User: The target is an FeS-binding protein from a Planctomycetota bacterium: MLRLTFPQHVLQEPLLYNLGKDFTVVPNIRGAEIGEERGWMDLELEGEDSEIERVVEYLREREVDVELQAPASG

The starting design is an 82-residue minibinder: SNRVARVEIEGYLLEFDADRRTLRLTRIGPTDVLVDLILDGNVLSAIFRRFDPVTGEVRTITVRASLDVAPGEPPVLTIERQ

Here is the predicted structure of the unmutated complex.
């Protein structure tokens, strides 16, 4: 699971739709909070590790801070 | 004082707080929808897309929240579901 932190302008485009379209992954939001200046999102990605790595790189190129997080138990 | 709107839709809880100017989205049940959040000016849209594997159709539901703040007036939160 990924924790995304980003400035608001990142949401001017349909981020998750584009991820599912452009990469072989299945994204799902577990939770998010969007404030006046920035937001965060807990994002679940299903896919091969190499595809997930490409997604992380893609996000980091678009001003999204990406932190890998362990599942609650696992 | 605080004005909070809550919408439960497609396995998610949307909470809009007009005073804090925040949206919170929480997954509250099993769901297979793809959710996107799009912010355009003062309008926040949550777009829920569900693919039906039997029909091949994509069903889209949009919850749009507009926050209007005029000087000297309380914030006005408008929520529209389409």
């Amino acid at each position: 699971m990924l924790r995304l932190t980003f400035p608001q302008h990142v949401l001017q485009e349909p981020l998750l739709y584009n991820l599912g379209k452009d990469f072989t992954v299945v994204p799902n939001i577990r939770g998010a909070e969007i404030g006046e200046e920035r937001g965060w999102m807990d994002l679940e990605l299903e896919g091969e590790d190499s595809e997930i790595e490409r997604v992380v790189e893609y996000l980091r190129e678009r001003e999204v801070d990406v932190e890998l997080q362990a599942p609650a138990s696992g | 004082s605080n004005r909070v709107a809550r919408v439960e839709i497609e396995g998610y809880l949307l909470e809009f707080d007009a005073d804090r100017r925040t949206l919170r989205l929480t997954r509250i049940g099993p769901t297979d929808v793809l959710v996107d959040l799009i912010l355009d000016g003062n309008v926040l849209s949550a777009i829920f897309r569900r693919f039906d594997p039997v029909t091949g159709e994509v069903r889209t539901i949009t919850v749009r929240a507009s926050l209007d703040v005029a000087p000297g007036e309380p914030p006005v939160l408008t929520i529209e579901r389409q």

Where do they meet?

Expert: The binder's third strand pairs with the target strand running from Arg30 to Ile34, while its fourth lies against the target's Leu11 and Pro14 to Tyr17. All structures and binding outcomes here are computed, not measured.

User: With the start as the baseline, the first trial swaps the binder's Thr31 to Pro and Arg49 to Tyr. Thr31, in a loop, grazes target Asn28; Arg49, on strand five, rests on target Tyr17. Is this an upgrade?

Expert: No, it's predicted to be a sideways move. The proline only brushes target Asn28 and Glu44, and the tyrosine still meets target Tyr17, so the packing seems much the same. Only improvements replace the baseline, so neither swap is kept.

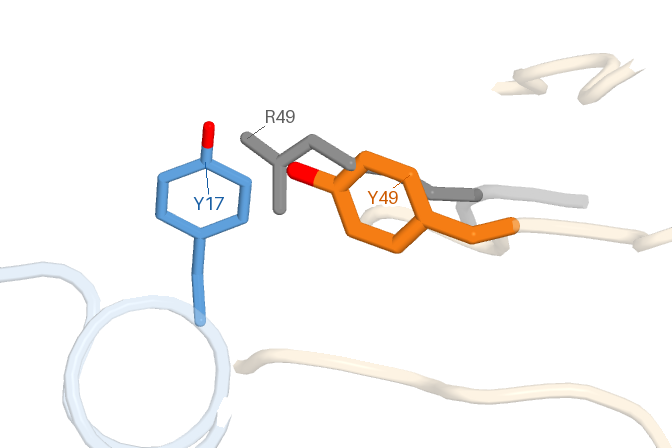
Arg49 to Tyr beside target Tyr17, with the old side chain gray, the new one orange and the target blue. Only one of the repeated predictions is pictured each time, with dashes for its possible hydrogen bonds; the text follows the consensus of the predictions, so the two can differ.

User: Is the variant with Leu39 to Lys and Leu77 to Ile predicted to bind weaker or stronger? Leu39, on strand four, touches target Gln8 and pairs backbones with target Leu11; loop residue Leu77 has no lasting contact.

Expert: Stronger, the prediction says, and this becomes the baseline. The lysine keeps both contacts and adds packing against target Leu11 and Glu36, while the isoleucine stays off the interface. A long, positive side chain plausibly suits that acidic neighbor, though the swap isn't tested alone.

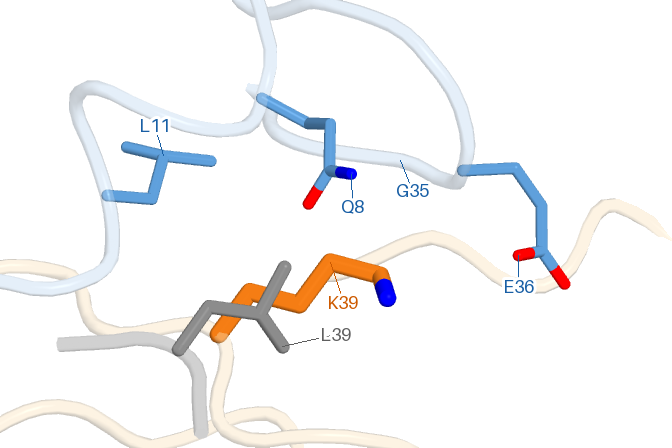
Leu39 to Lys among target Gln8, Leu11, Gly35 and Glu36.

User: On strand three, binder Arg21 and Arg24 form salt bridges with target Glu36 and Glu33, respectively. Does Arg21 to Glu with Arg24 to Glu lose predicted affinity?

Expert: Yes, predicted affinity is lost. Each new glutamate sits near a target glutamate, so repulsion probably replaces attraction.

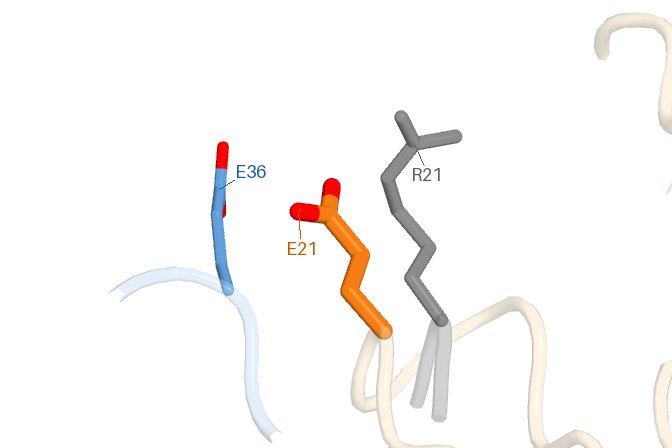
Arg21 to Glu beside target Glu36.

User: What's the likely effect of Thr31 to Pro with Ser66 to Pro? In this baseline, Thr31 makes a backbone hydrogen bond to target Asn28; Ser66, on strand six, has no stable contact.

Expert: Likely a gain in predicted binding, and both swaps join the baseline. Binder Pro31 nestles against target Asn28, which also gains hydrogen bonds from binder Tyr12 and Val33. Proline restricts the backbone and may steady this arrangement, but the first trial includes the same loop swap without a gain, so neither proline earns sole credit.

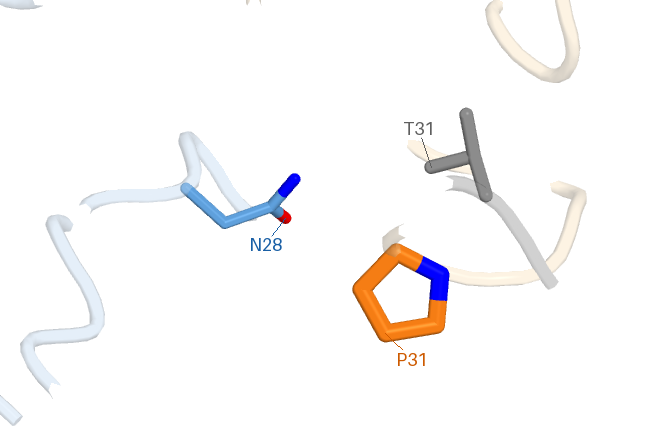
Thr31 to Pro beside target Asn28.

User: Is modelled binding worse or better with Leu44 to Ile and Leu67 to Phe? Leu44, on strand five, leans on target Ile34; Leu67, in a loop, skims target Glu36.

Expert: Worse, as modelled. The isoleucine keeps its contact and the phenylalanine lies against target Gly35 and Glu36, but binder Arg20 and Thr22 let go of target Glu33. Accommodating the ring may disturb its neighbors.

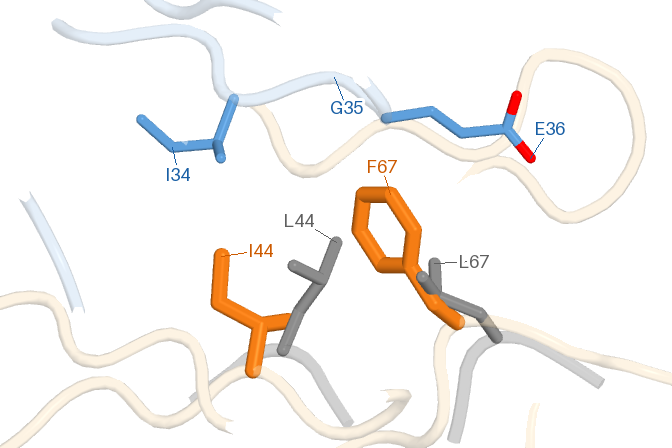
Leu67 to Phe and Leu44 to Ile near target Ile34, Gly35 and Glu36.

User: Binder Arg27, on strand three, hydrogen-bonds to target Asn28, pairs backbones with target Arg30 and forms a salt bridge with target Glu44. Binder Ile38, on strand four, touches target Glu13 and Pro14. Is Arg27 to Tyr with Ile38 to Ala an upgrade?

Expert: No, it's a predicted downgrade. The tyrosine holds only target Arg30, and the alanine loses both former partners. Either the missing charge or the reduced packing could be responsible.

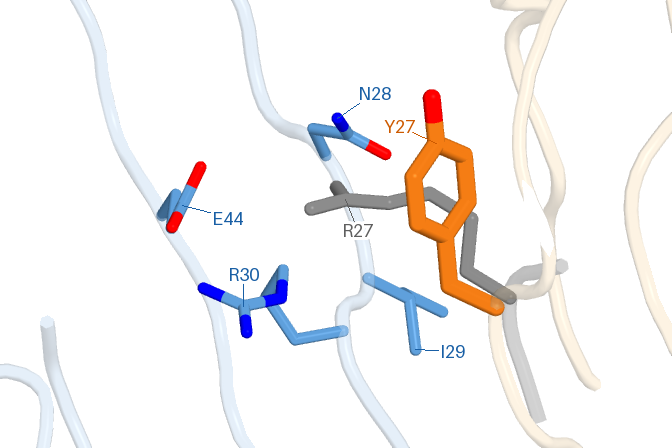
Arg27 to Tyr among target Asn28, Ile29, Arg30 and Glu44.

User: Would Leu23 to Phe with Leu34 to Tyr make predicted binding weaker or stronger? Binder Leu23, on strand three, has backbone pairing and packing with target Ile34; binder Leu34, on strand four, rests on target Leu16 and Tyr17.

Expert: Weaker, by the prediction. The phenylalanine keeps only the backbone pairing. The tyrosine touches target Leu16 and bonds to the backbone of target Tyr17, but binder Tyr12 and Asp36 each lose a hydrogen bond. The larger rings may shift the fit.

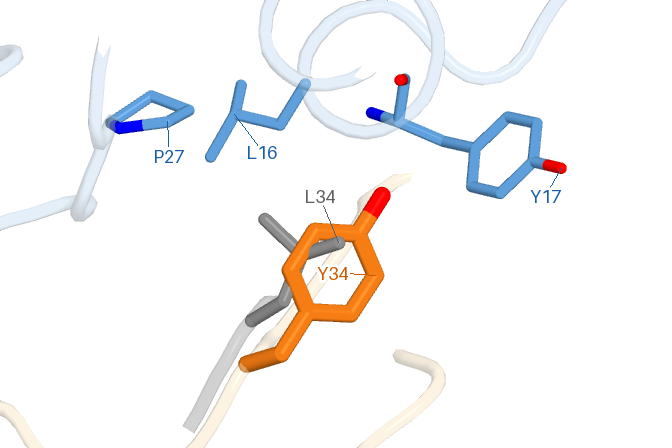
Leu34 to Tyr near target Leu16, Tyr17 and Pro27.

User: Does Leu23 to Ile with Arg27 to Glu lose computed affinity? The leucine sits on target Ile34, and the arginine reaches target Asn28 and Glu44 while lying near the like charge of target Arg30.

Expert: Yes, computed affinity drops. The isoleucine retains its contacts, and the glutamate forms a salt bridge with target Arg30 but abandons target Asn28 and Glu44. The new charge pair apparently fails to repay the losses.

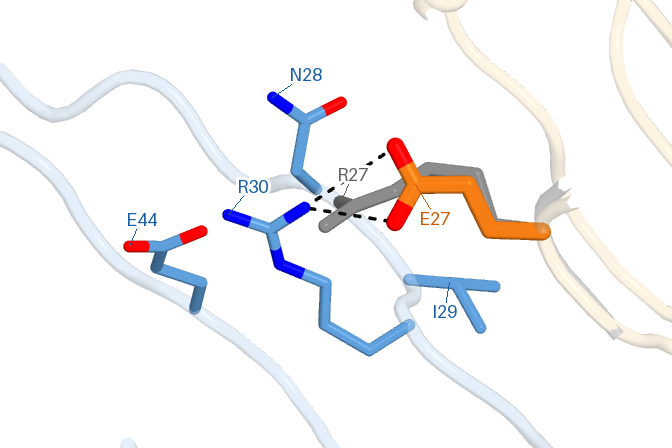
Arg27 to Glu among target Asn28, Ile29, Arg30 and Glu44.

User: What's the likely effect of Thr22 to Asn with Leu37 to Val? Thr22, on strand three, touches target Glu33; Leu37, on strand four, touches target Ile34.

Expert: Likely no real change in predicted binding, so the baseline stands. The asparagine hydrogen-bonds to target Glu33 and the valine meets target Leu11 and Ile34. Packing lost by binder Leu23 and Arg24 may offset those additions.

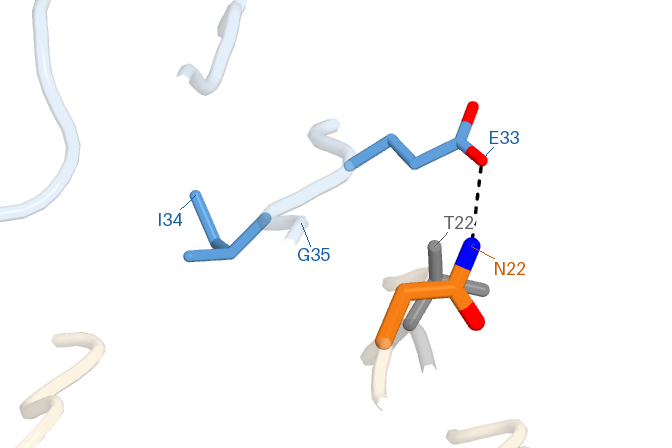
Thr22 to Asn near target Glu33, Ile34 and Gly35.

User: Is predicted binding worse or better with Leu23 to Phe and Arg49 to Gln? The leucine lies against target Ile34, and the arginine against target Tyr17.

Expert: Worse, as computed. The phenylalanine again keeps just the backbone pairing, the glutamine has no lasting contact, and binder Leu34 slips off target Leu16 and Tyr17. Thinner packing at both patches is a plausible cause.

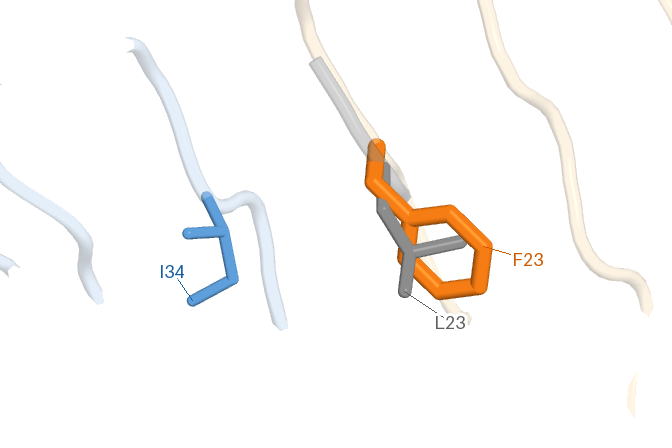
Leu23 to Phe beside target Ile34.

User: Is Leu23 to Tyr with Leu37 to Phe an upgrade over the baseline? Both leucines press against target Ile34.

Expert: No, it's a modelled downgrade. The phenylalanine reaches target Leu11, Ala32 and Ile34, but the tyrosine retains only backbone pairing, and some packing on target Glu33 and Glu36 disappears. Two rings may crowd this patch.

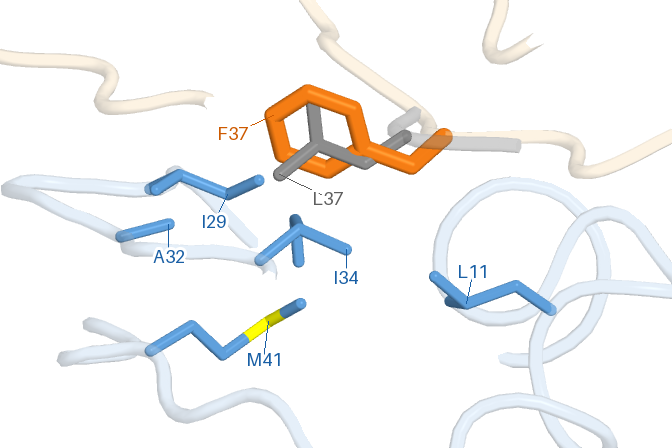
Leu37 to Phe among target Leu11, Ile29, Ala32, Ile34 and Met41.

User: Binder Tyr12, on strand two, rests on target Ile29 and hydrogen-bonds to its backbone and to target Asn28. Binder Arg21 pairs charges with target Glu36. Would Tyr12 to Lys with Arg21 to Asn make expected binding weaker or stronger?

Expert: Most likely weaker, as predicted. The lysine merely grazes target Ile29, and the asparagine offers target Glu36 a hydrogen bond in place of the salt bridge. Either loss could matter.

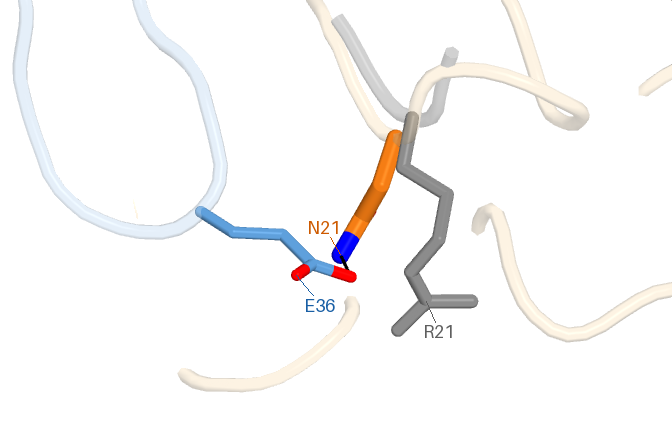
Arg21 to Asn beside target Glu36.

User: Does Tyr12 to Leu with Arg27 to Gln lose predicted affinity? Both old residues hydrogen-bond to target Asn28; the tyrosine also holds target Ile29, and the arginine target Arg30 and Glu44.

Expert: Yes, and the predicted loss is large. The leucine falls out of regular contact, while the glutamine touches and hydrogen-bonds to target Arg30 alone. Binder Val33 releases target Asn28 too, so the collapse of the hydrogen bonds around that residue may explain the size of the drop.

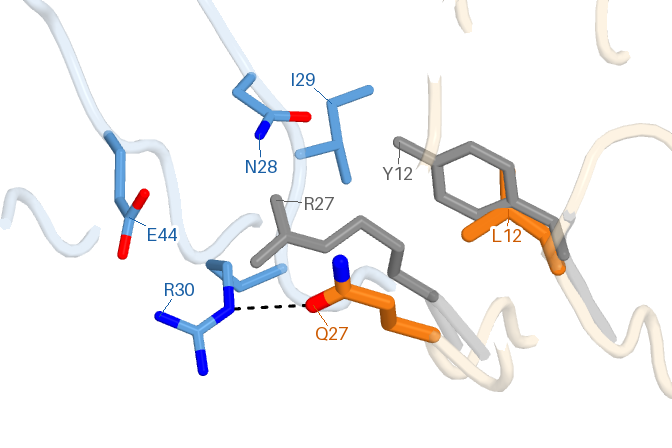
Arg27 to Gln and Tyr12 to Leu among target Asn28, Ile29, Arg30 and Glu44.

User: What's the likely effect of Leu23 to Val with Asp36 to Trp? The leucine sits on target Ile34. Binder Asp36, on strand four, touches target Pro14 and Leu16 and hydrogen-bonds to the backbone of target Leu15, Leu16 and Tyr17.

Expert: Likely a loss in modelled binding. The valine keeps only backbone pairing, and the tryptophan leans on target Pro14 and Tyr17 without those hydrogen bonds. Aspartate probably caps the exposed backbone amides at the start of this target helix, which tryptophan cannot do.

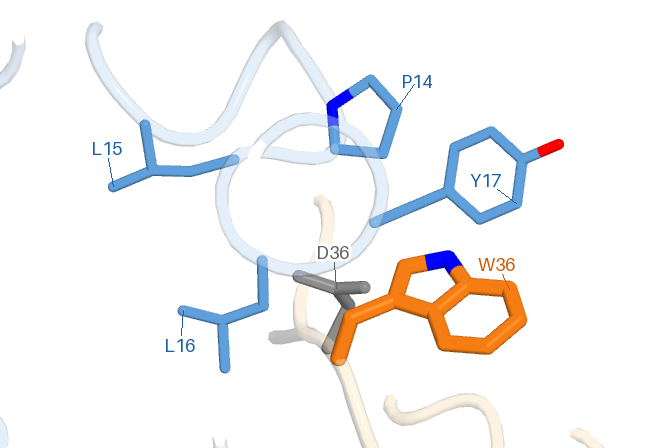
Asp36 to Trp near target Pro14, Leu15, Leu16 and Tyr17.

User: Is computed binding worse or better with Asp36 to Ser and Leu44 to Met? The aspartate grips that helix backbone, and the leucine touches target Ile34.

Expert: Far worse, by the prediction. The methionine meets target Ile34 and Gly35, but the serine touches only target Pro14, and binder Ile38 loses target Glu13 and Pro14. Short and uncharged, serine seems unable to replace the cap.

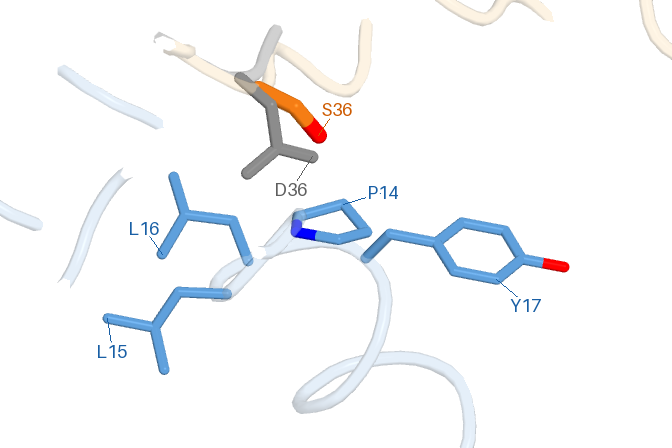
Asp36 to Ser near target Pro14, Leu15, Leu16 and Tyr17.

User: Is Asp36 to Tyr with Lys39 to His an upgrade? The aspartate holds the helix start; the lysine touches target Gln8 and Glu36 and pairs backbones with target Leu11.

Expert: No, it's a computed downgrade. The histidine adds hydrogen bonds to target Gln8 but leaves target Glu36. The tyrosine covers target Pro14, Leu16 and Tyr17, yet packing is apparently no substitute for the aspartate's hydrogen bonds.

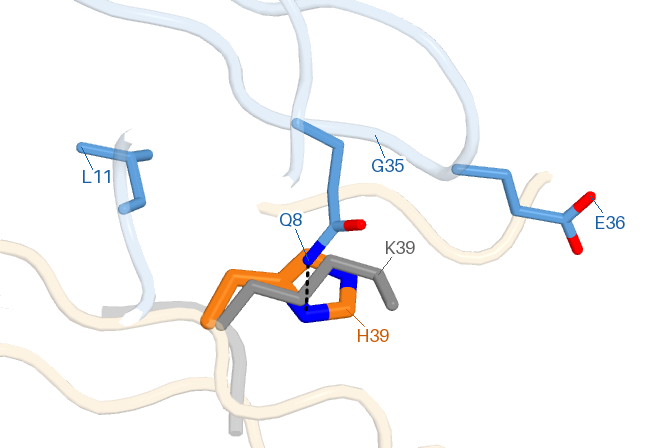
Lys39 to His among target Gln8, Leu11, Gly35 and Glu36.

User: Would Arg20 to Lys with Val35 to Ile make predicted binding weaker or stronger? Binder Arg20, in a loop, forms a salt bridge with target Glu33; binder Val35, on strand four, touches target Ile29.

Expert: Probably neither; the prediction is roughly equal, and the baseline stays. The lysine gives up the salt bridge, while the isoleucine still meets target Ile29. That bridge may be dispensable, or new packing by binder Leu37 and Lys39 may compensate.

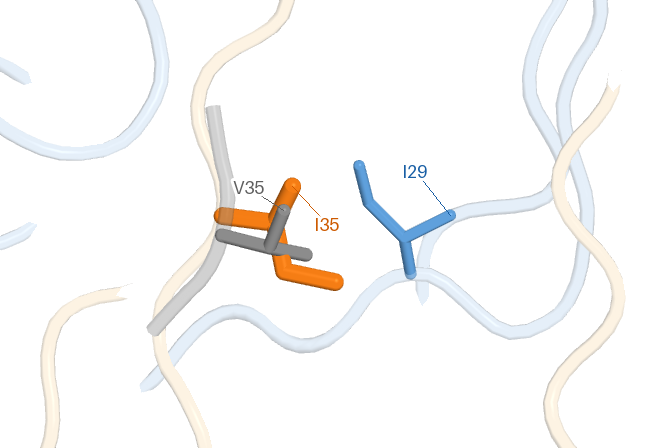
Val35 to Ile beside target Ile29.

User: Does Arg20 to Tyr with Asp36 to Asn lose modelled affinity? The arginine pairs with target Glu33, and the aspartate bonds to the backbone from target Leu15 to Tyr17.

Expert: Yes, modelled affinity falls. The tyrosine finds no stable partner. The asparagine touches target Leu16 and Tyr17 but hydrogen-bonds only to the latter's backbone. Since it is close to aspartate in shape, the negative charge may matter, though this trial doesn't isolate it.

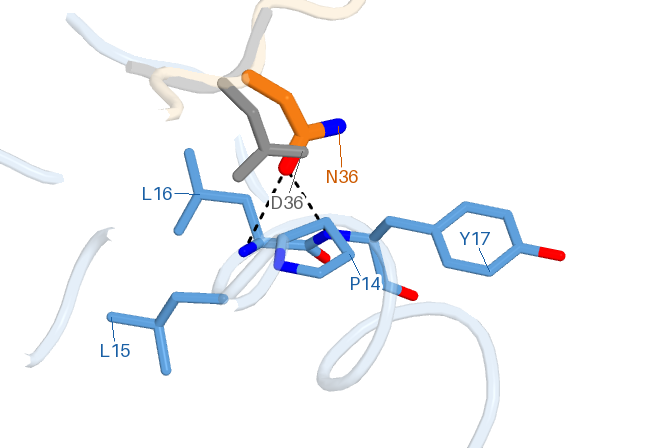
Asp36 to Asn near target Pro14, Leu15, Leu16 and Tyr17.

User: What's the likely effect of Leu23 to Ile with Ile38 to Gln? Binder Leu23 rests on target Ile34, and binder Ile38 on target Glu13 and Pro14.

Expert: Likely a loss in predicted binding. The new isoleucine keeps only backbone pairing, and the glutamine just skims target Leu11 and Gln12. Binder Asp36 also loses its bond to target Leu15, so nonpolar packing beside the cap may help hold it in place.

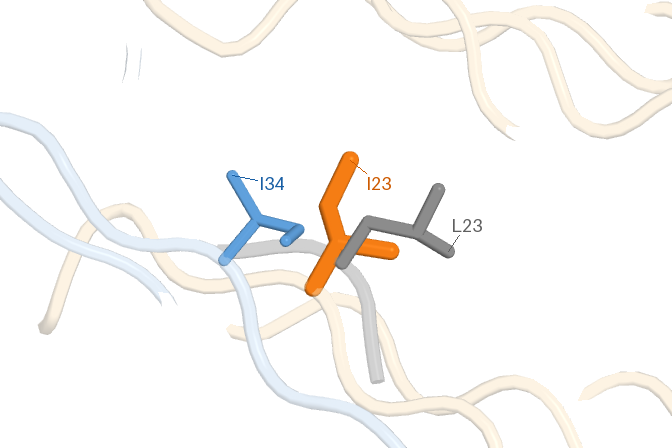
Leu23 to Ile beside target Ile34.

User: Which design is best overall?

Expert: The baseline from the fourth trial, carrying Thr31 to Pro, Leu39 to Lys, Ser66 to Pro and Leu77 to Ile. It is predicted to be far better than the start, with a confidently modelled interface. Its sequence is: SNRVARVEIEGYLLEFDADRRTLRLTRIGPPDVLVDLIKDGNVLSAIFRRFDPVTGEVRTITVRAPLDVAPGEPPVITIERQ

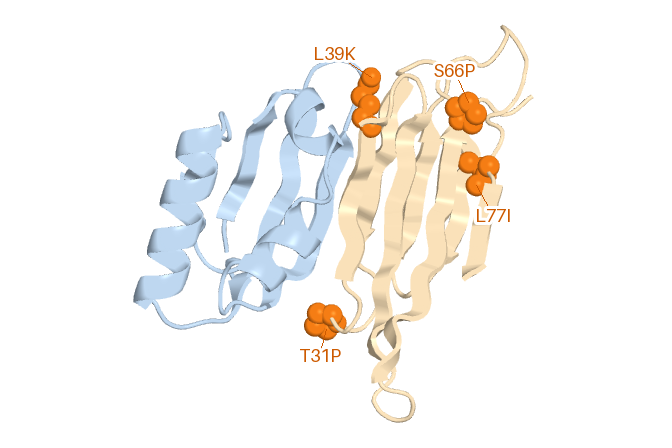
The whole final complex, with the target pale blue, the binder pale orange and the side chains that differ from the start as orange spheres.

User: What does this target want from a binder?

Expert: The predictions favor strand pairing through binder positions 23, 25 and 27, supported by specific polar side chains. Binder Asp36 bonds to the target helix backbone, binder Tyr12 and Arg27 hold target Asn28, and that arginine also reaches target Glu44. Positive side chains at binder positions 21, 24 and 39 suit target Glu33 and Glu36. Medium-sized aliphatic residues at binder positions 23, 25, 34, 35, 37, 38 and 44 cover target Pro14, Leu16, Ile29 and Ile34, and the two added prolines are favored as a pair.

The predictions disfavor acids facing the target's glutamates, rings at binder position 23, and replacing binder Tyr12, Leu23, Arg27, Asp36 or Ile38. Every variant that changes one of those five is predicted to fare worse, though with swaps always paired, each position's share remains an inference.